# Designing an antibody Fv against a secreted Streptomyces protein

The target, a secreted protein from an unclassified Streptomyces: MGASPAQAAGENWKVYSTHFSPKGYDLPLRYGRHDNTAGHTTGFGAYHIDDRNHRLGVISWSDFKDDIDQVLDSPSTKCSKNGTKWECVSKLSSGVSQFGNMKVVYTHSDSGTPDGRPKGIITAFYLHDCGCLK

The starting Fv, numbered sequentially along VH and VL: VH: EVQLVESGGGLVQPGGSLRLSCAASGFTFILYQMHWVRKAPGKGLEWVARIRPASGTTRYADSVKGRFTISADTSKNTAYLQMNSLRAEDTAVYYCSRLTGRLPDPLDYWGQGTLVTVSS VL: DIQMTQSPSSLSASVGDRVTITCRASQDIFFFLAWYQEKPGKAPKLLIYSASKLQSGVPSRFSGSRSGTDFTLTISSLQPEDFATYYCQQSYSDPYTFGQGTKVEIK

The predicted pose of the binder on its target:
Amino acid sequence: MGASPAQAAGENWKVYSTHFSPKGYDLPLRYGRHDNTAGHTTGFGAYHIDDRNHRLGVISWSDFKDDIDQVLDSPSTKCSKNGTKWECVSKLSSGVSQFGNMKVVYTHSDSGTPDGRPKGIITAFYLHDCGCLK
Amino acid sequence: EVQLVESGGGLVQPGGSLRLSCAASGFTFILYQMHWVRKAPGKGLEWVARIRPASGTTRYADSVKGRFTISADTSKNTAYLQMNSLRAEDTAVYYCSRLTGRLPDPLDYWGQGTLVTVSS
Amino acid sequence: DIQMTQSPSSLSASVGDRVTITCRASQDIFFFLAWYQEKPGKAPKLLIYSASKLQSGVPSRFSGSRSGTDFTLTISSLQPEDFATYYCQQSYSDPYTFGQGTKVEIK
Repeated sequence: MGASPAQAAGENWKVYSTHFSPKGYDLPLRYGRHDNTAGHTTGFGAYHIDDRNHRLGVISWSDFKDDIDQVLDSPSTKCSKNGTKWECVSKLSSGVSQFGNMKVVYTHSDSGTPDGRPKGIITAFYLHDCGCLK
Repeated sequence: EVQLVESGGGLVQPGGSLRLSCAASGFTFILYQMHWVRKAPGKGLEWVARIRPASGTTRYADSVKGRFTISADTSKNTAYLQMNSLRAEDTAVYYCSRLTGRLPDPLDYWGQGTLVTVSS
Repeated sequence: DIQMTQSPSSLSASVGDRVTITCRASQDIFFFLAWYQEKPGKAPKLLIYSASKLQSGVPSRFSGSRSGTDFTLTISSLQPEDFATYYCQQSYSDPYTFGQGTKVEIK
């Protein structure tokens, strides 16, 4: 974890990596914002992913980004929309753990972004093969 | 204890081949990337290749693409570097190392290295 | 490819000196920067990861910092065991390139 969230409002919108939705629309993965300690409901991006330990303590960023693209690119991926957010789930071909699926959550909203690109990837995390994580 | 032990180095003529092995122990092999890094005499460290054993995904430095192949056998906890069409500039100590994502992607453990000498 | 330009290529210093080594990335690599120490006949050893975080077991006289694409390794008071070659490496994008190295020699 690099800079303090408070120092870096514009830095929150810096792009780690660029991804594309199943339909090919731009989805940056941004630094984002750390979760607050009370709710874990305000975070997004790479800081949120690490605050929640979604990389399981060991999965490299390069592998995690590849898994995100596998979910977004797979023809078998199941996506649903909830408000402005999309949630896509797919079985991974990698054997990263007993969690054989990944969910990727993203938005196309560009409200409040400084660069005309969307907010993009909000979060991603591994799921059990049964998809049971609630 | 995390251990990485390289083997397979030796003297080989230009155009020849060698296969290096990196036997790993003390950690859950499939969760980590394995890397090869080399150090030629009088030169610095040069990254060579990486593999994600879980998926088989590989990446190579341009200097070795098409000549070297990295692979892994998860049943033996071993990574390999098949080196073909060897050249004098491939002479180096070859290290294997483990990349971990617990703290963005450092190479946190290294083997002792194995010397490859390519000479007529 | 991301070029990592390390400077100086070598330096001479005395025990107790403050030593500063710099590494510049040819593009933004965020905090995906590590520092390694190499001594003759031994494998490289991780010192600093995530640009500024100290690896377990490494003395606190070692520190790292980032300003944009410029990264600095500092040894606050050089000890006899610190005479070695130091390398930076980026792990943001393939290939995971190293800097050219900085040899720190006794004066």

All structures and outcomes here come from comparing computed models, not from measurement.

## Variant 1: VH G101T and VL K53V

VH Gly101, in CDR-H3, hydrogen-bonds through its backbone to target Arg55 and the Val58 backbone. VL Lys53, in CDR-L2, has no consistent contact. Relative to the starting baseline, these changes greatly weaken the predicted association.

No reliable binding pose emerges. Threonine may crowd a close backbone approach, though either change could be responsible.

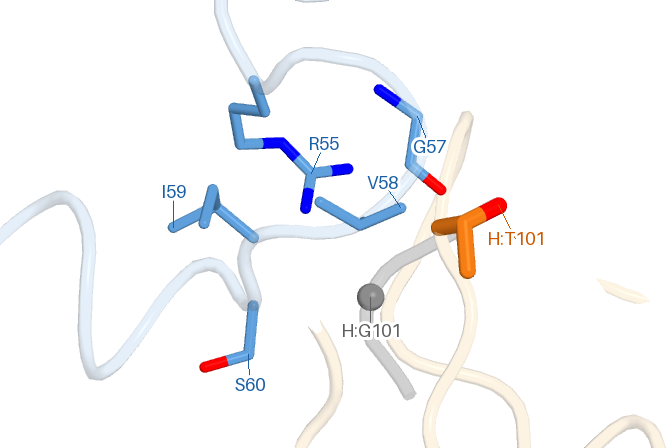
VH G101T, with the old residue gray, the new orange, and target Arg55 and Gly57 to Ser60 blue. Dashes in these pictures mark polar contacts in a single prediction; some don't hold up in repeat predictions, and the text doesn't count them.

## Variant 2: VH R52H

VH Arg52, in CDR-H2, rests against target Asp63 and forms salt bridges with Asp63 and Asp67. With histidine, the Fv is a much weaker predicted binder than the baseline.

Its placement is uncertain. Histidine is shorter and mostly neutral, so it probably cannot sustain the salt bridges.

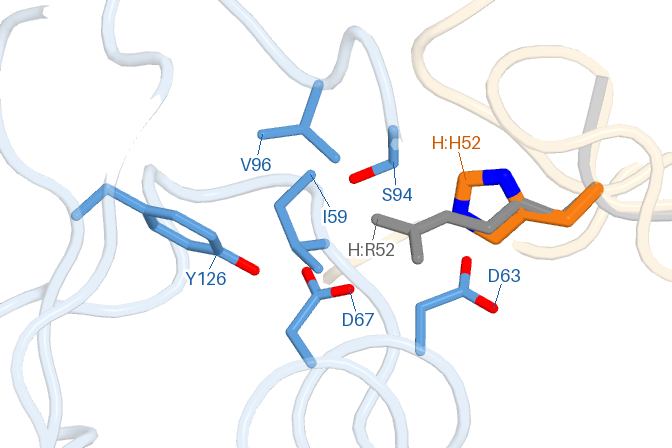
VH R52H, overlaid on the baseline pose near target Asp63 and Asp67.

## Variant 3: VL F32R

VL Phe32, in CDR-L1, lies against target Tyr16 and Trp61. Arginine here weakens predicted binding.

The modelled complex is unreliable, but a flexible, charged side chain is plausibly a poor substitute for a ring among aromatic neighbours.

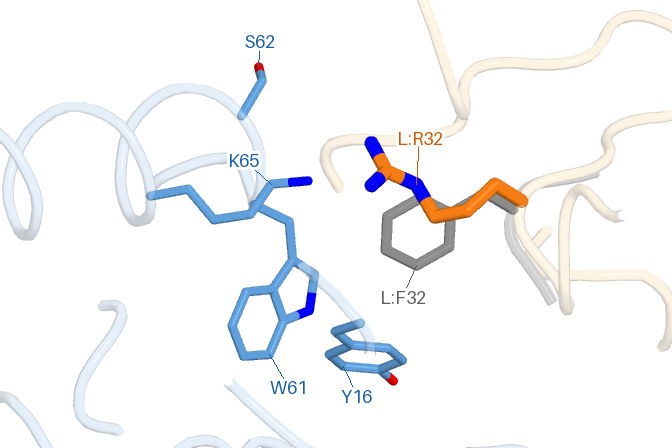
VL F32R, overlaid on the baseline pose near target Tyr16 and Trp61.

## Variant 4: VH R52F

Phenylalanine replaces the VH arginine paired with target Asp63 and Asp67. The variant shows a large loss in computed affinity.

No convincing pose results. Hydrophobic bulk apparently cannot replace a charged hydrogen-bond donor beside these carboxylates.

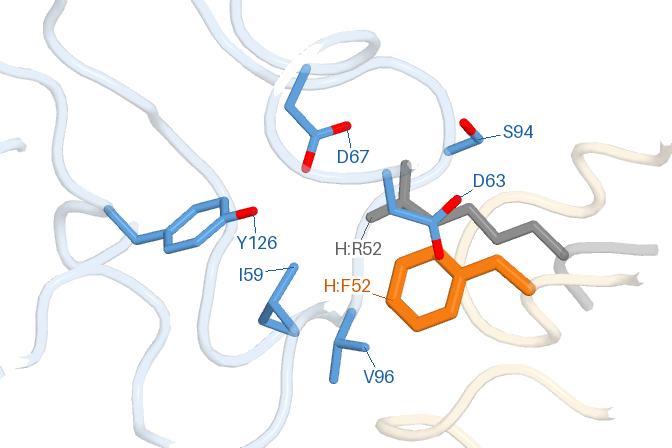
VH R52F near target Ile59, Asp63 and Asp67.

## Variant 5: VH G101K and VL Y92R

VH Gly101 bonds to target Arg55 and Val58, while VL Tyr92, in CDR-L3, grazes target Tyr16 and Lys65. With both changes, predicted affinity decreases.

The new contacts are unresolved. Each change adds positive charge near a basic target residue, but losing glycine's compactness could also explain the result.

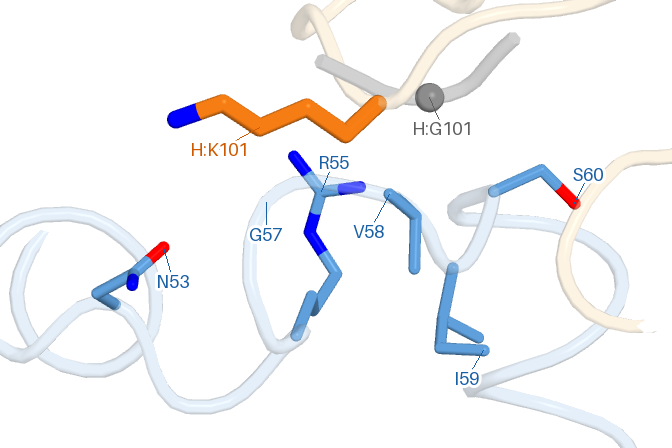
VH G101K near target Asn53, Arg55 and Val58.

## Variant 6: VH R52T

Threonine takes the place of VH Arg52, opposite target Asp63 and Asp67. Relative to the baseline, the modelled association is much weaker.

Again there is no dependable pose. A small polar residue does not compensate any more than the rings do, suggesting a need for reach and positive charge.

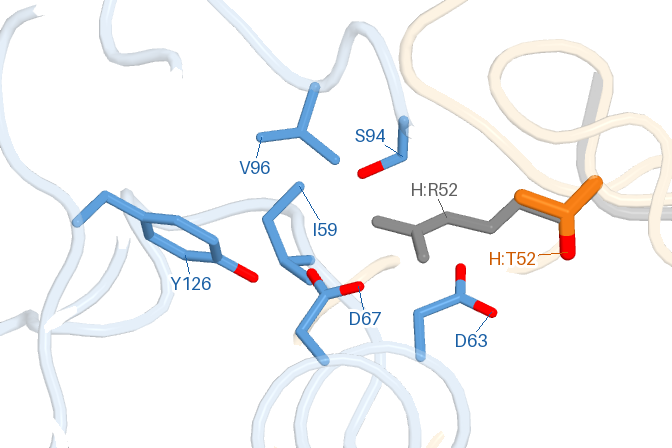
VH R52T, overlaid on the baseline pose near target Asp63 and Asp67.

## Variant 7: VH G101E

This change affects only VH Gly101, the backbone partner of target Arg55 and Val58. The Fv with glutamate is a weaker predicted binder than the baseline.

Glutamate could in principle pair with Arg55, but no trustworthy pose supports that. Glycine's size or backbone freedom probably matters more than charge.

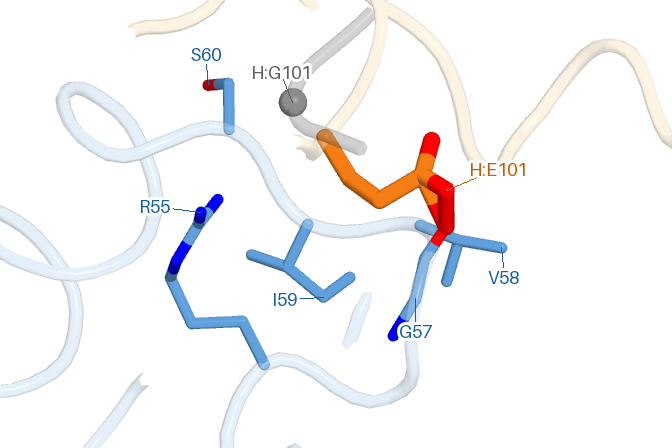
VH G101E near target Arg55 and Val58.

## Variant 8: VH D105M and VL F30I

VH Asp105, in CDR-H3, contacts target Ser60 and Trp61 and hydrogen-bonds to the Trp61 backbone. VL Phe30, in CDR-L1, meets target Val15, Tyr16 and Tyr31. Together the changes sharply weaken predicted binding.

The Fv has no settled position. Losing either the carboxylate's hydrogen bond or the ring's packing could account for this.

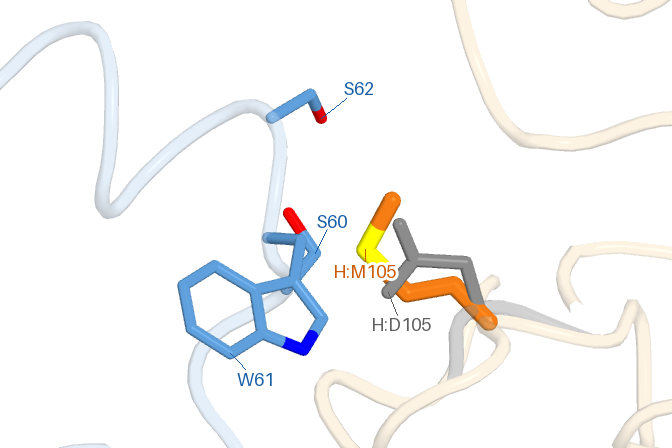
VH D105M, overlaid on the baseline pose near target Ser60, Trp61 and Ser62.

## Variant 9: VH G101V and D105S

In the baseline, VH Gly101 holds target Arg55 and Val58, and VH Asp105 holds target Ser60 and Trp61. This variant shows a loss in computed affinity.

The geometry is uncertain. Branched valine may obstruct the backbone approach, and serine may be too short to replace aspartate, but their effects cannot be separated.

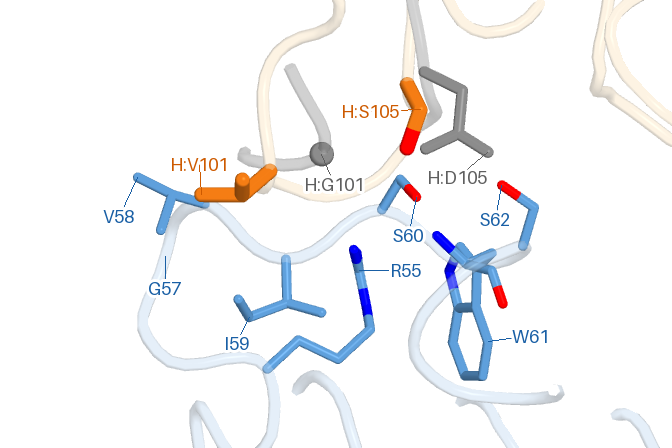
VH G101V and D105S, overlaid on the baseline pose near target Arg55, Val58, Ser60 and Trp61.

## Variant 10: VH R52K and D105H

VH Arg52 pairs with target Asp63 and Asp67, and VH Asp105 with the backbone of target Trp61. As a result of these changes, predicted affinity falls steeply.

No clear pose remains. Lysine keeps the charge but lacks arginine's broad hydrogen-bonding group. The histidine could also cause the loss, so lysine cannot be judged alone.

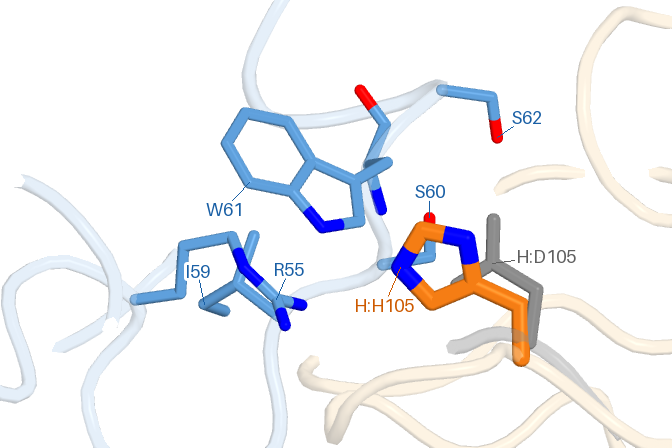
VH D105H, overlaid on the baseline pose near target Ser60, Trp61 and Ser62.

## Variant 11: VH R102Y and P104G

Neither VH Arg102 nor Pro104, both in CDR-H3, touches the target consistently. Relative to the baseline, the changes greatly strengthen the predicted association, and both carry forward into a new baseline.

The new residues make no steady contact either. Elsewhere, VH Leu31 gains contact with target Phe99, VH Ala54 with target Ser94, and VL Phe31 with target Pro5. VL Phe30 loses target Val15, VL Phe31 loses target Tyr31, and VL Arg66 loses its salt bridge to target Glu11.

Direct contacts do not explain the gain. Replacing rigid proline or removing a positive charge may let the loop settle differently, but neither change is isolated.

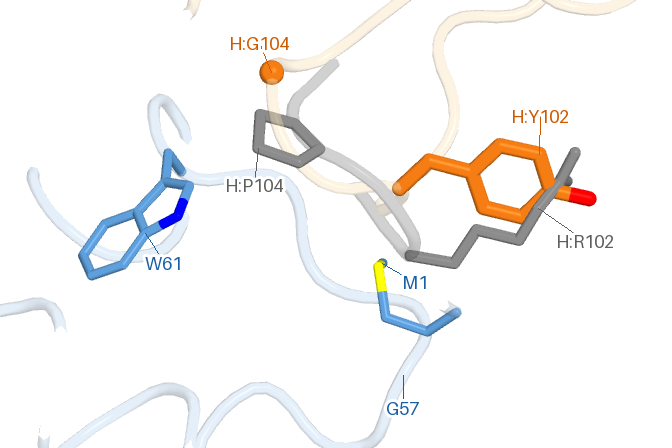
VH R102Y and P104G with target Met1, Gly57 and Trp61.

## Variant 12: VH G101L

In the new baseline, VH Gly101 retains its backbone hydrogen bond to target Arg55. Leucine here greatly weakens predicted binding.

The complex cannot be placed reliably. Polar, charged and hydrophobic replacements all accompany losses, suggesting little room for a side chain.

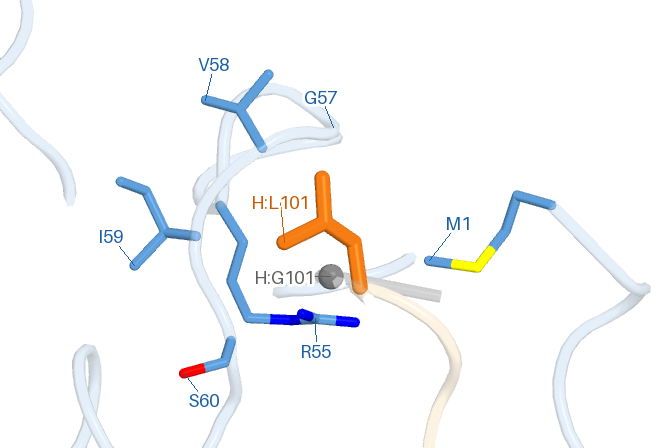
VH G101L near target Arg55, Gly57 and Val58.

## Variant 13: VH Y102W

VH Tyr102 has no regular partner on the target. The tryptophan variant shows essentially no change in computed affinity, so tyrosine stays.

Tryptophan only brushes target Arg55 and Gly57, while VL Phe31 regains target Tyr31. The larger ring probably buries too little extra surface to matter.

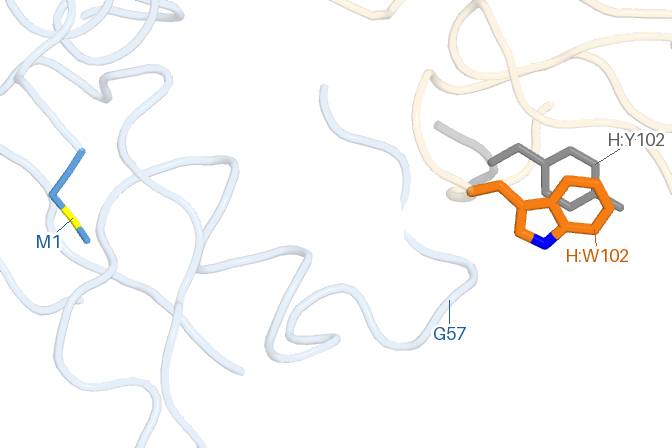
VH Y102W with target Met1 and Gly57.

## Variant 14: VH R59E and D105S

VH Arg59, in CDR-H2, makes no stable contact, whereas VH Asp105 engages target Ser60 and Trp61. With these changes, predicted affinity drops sharply.

No firm pose emerges. Losing aspartate's backbone hydrogen bond is a plausible cause, although the charge reversal may contribute.

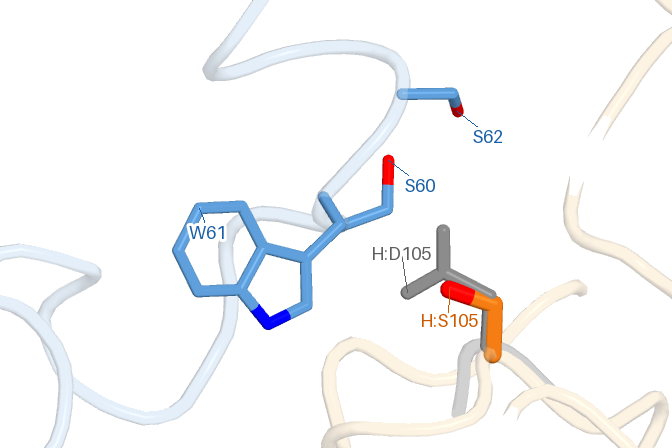
VH D105S, overlaid on the baseline pose near target Ser60, Trp61 and Ser62.

## Variant 15: VL F31L

VL Phe31, in CDR-L1, now rests on target Pro5. Leucine improves predicted affinity and joins the baseline.

Leucine itself only skims target Tyr47. However, VL Asp28 gains a hydrogen bond to target Tyr31, VL Phe30 meets target Ala46, and the backbones of VH Ala54 and target Gly95 hydrogen-bond. The smaller side chain may let the Fv seat better.

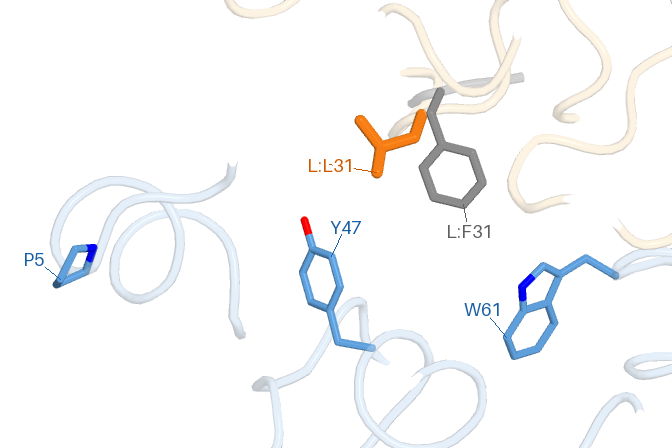
VL F31L with target Pro5, Tyr47 and Trp61.

## Variant 16: VL F32L

VL Phe32 still lies against target Tyr16 and Trp61. Relative to the baseline, leucine weakens the modelled association and is not kept.

Leucine retains Tyr16 but loses Trp61. VH Leu103 picks up that tryptophan and VH Leu31 meets target Val58, while VL Arg66 nears the like charge of target Lys14. VH Ala54 and VL Tyr92 lose their hydrogen bonds to the target backbone at Gly95 and Tyr16, and VL Phe30 leaves target Ala46. Together with F32R, this suggests that spanning the aromatic pair takes a ring, beyond simple hydrophobicity.

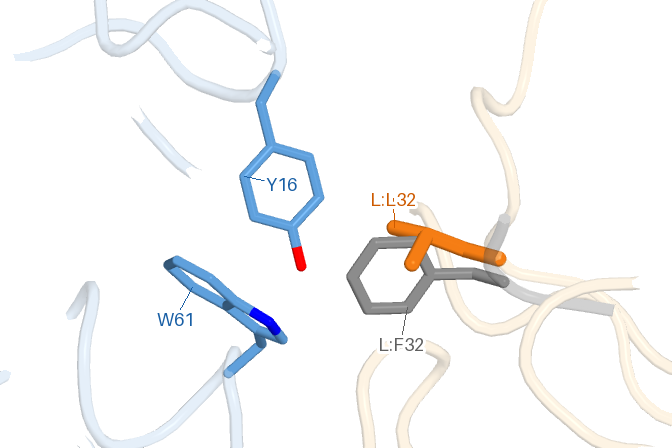
VL F32L with target Tyr16 and Trp61.

## The resulting design

The best design is variant 15, which carries VH R102Y, VH P104G and VL F31L and is predicted to bind far better than the starting Fv.

Its sequence: VH: EVQLVESGGGLVQPGGSLRLSCAASGFTFILYQMHWVRKAPGKGLEWVARIRPASGTTRYADSVKGRFTISADTSKNTAYLQMNSLRAEDTAVYYCSRLTGYLGDPLDYWGQGTLVTVSS VL: DIQMTQSPSSLSASVGDRVTITCRASQDIFLFLAWYQEKPGKAPKLLIYSASKLQSGVPSRFSGSRSGTDFTLTISSLQPEDFATYYCQQSYSDPYTFGQGTKVEIK

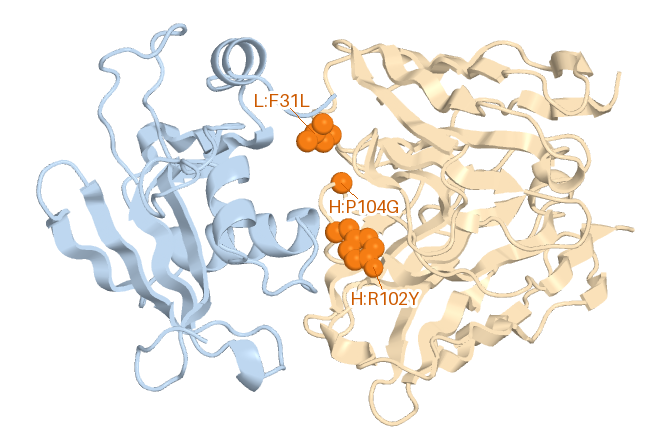
The whole complex, with the target pale blue, the Fv pale orange and the changed side chains as orange spheres.

## What this target wants from a binder

The predictions favor a polar VH surface along target Arg55 to Asp67. VH Arg52 supplies a long, positive side chain for the aspartates, and VH Gly101 offers an unobstructed backbone. VH Asp105 accepts hydrogen bonds from the target backbone, though it is only ever changed alongside another residue. VH Gln33 bonds to target Ser60, Ser62 and Asp63 but is untested.

On VL, they favor aromatic Phe32 against target Tyr16 and Trp61, with further packing from VL Phe30 and Tyr92, and leucine over phenylalanine at VL position 31. In CDR-H3, they favor tyrosine or tryptophan at VH position 102 combined with Gly104.

The changes to avoid are adding a side chain at VH 101, removing the charge at VH 52, removing the ring at VL 32, and probably replacing VH Asp105. The predicted gains come from keeping these anchors and adjusting nearby residues that make little contact themselves.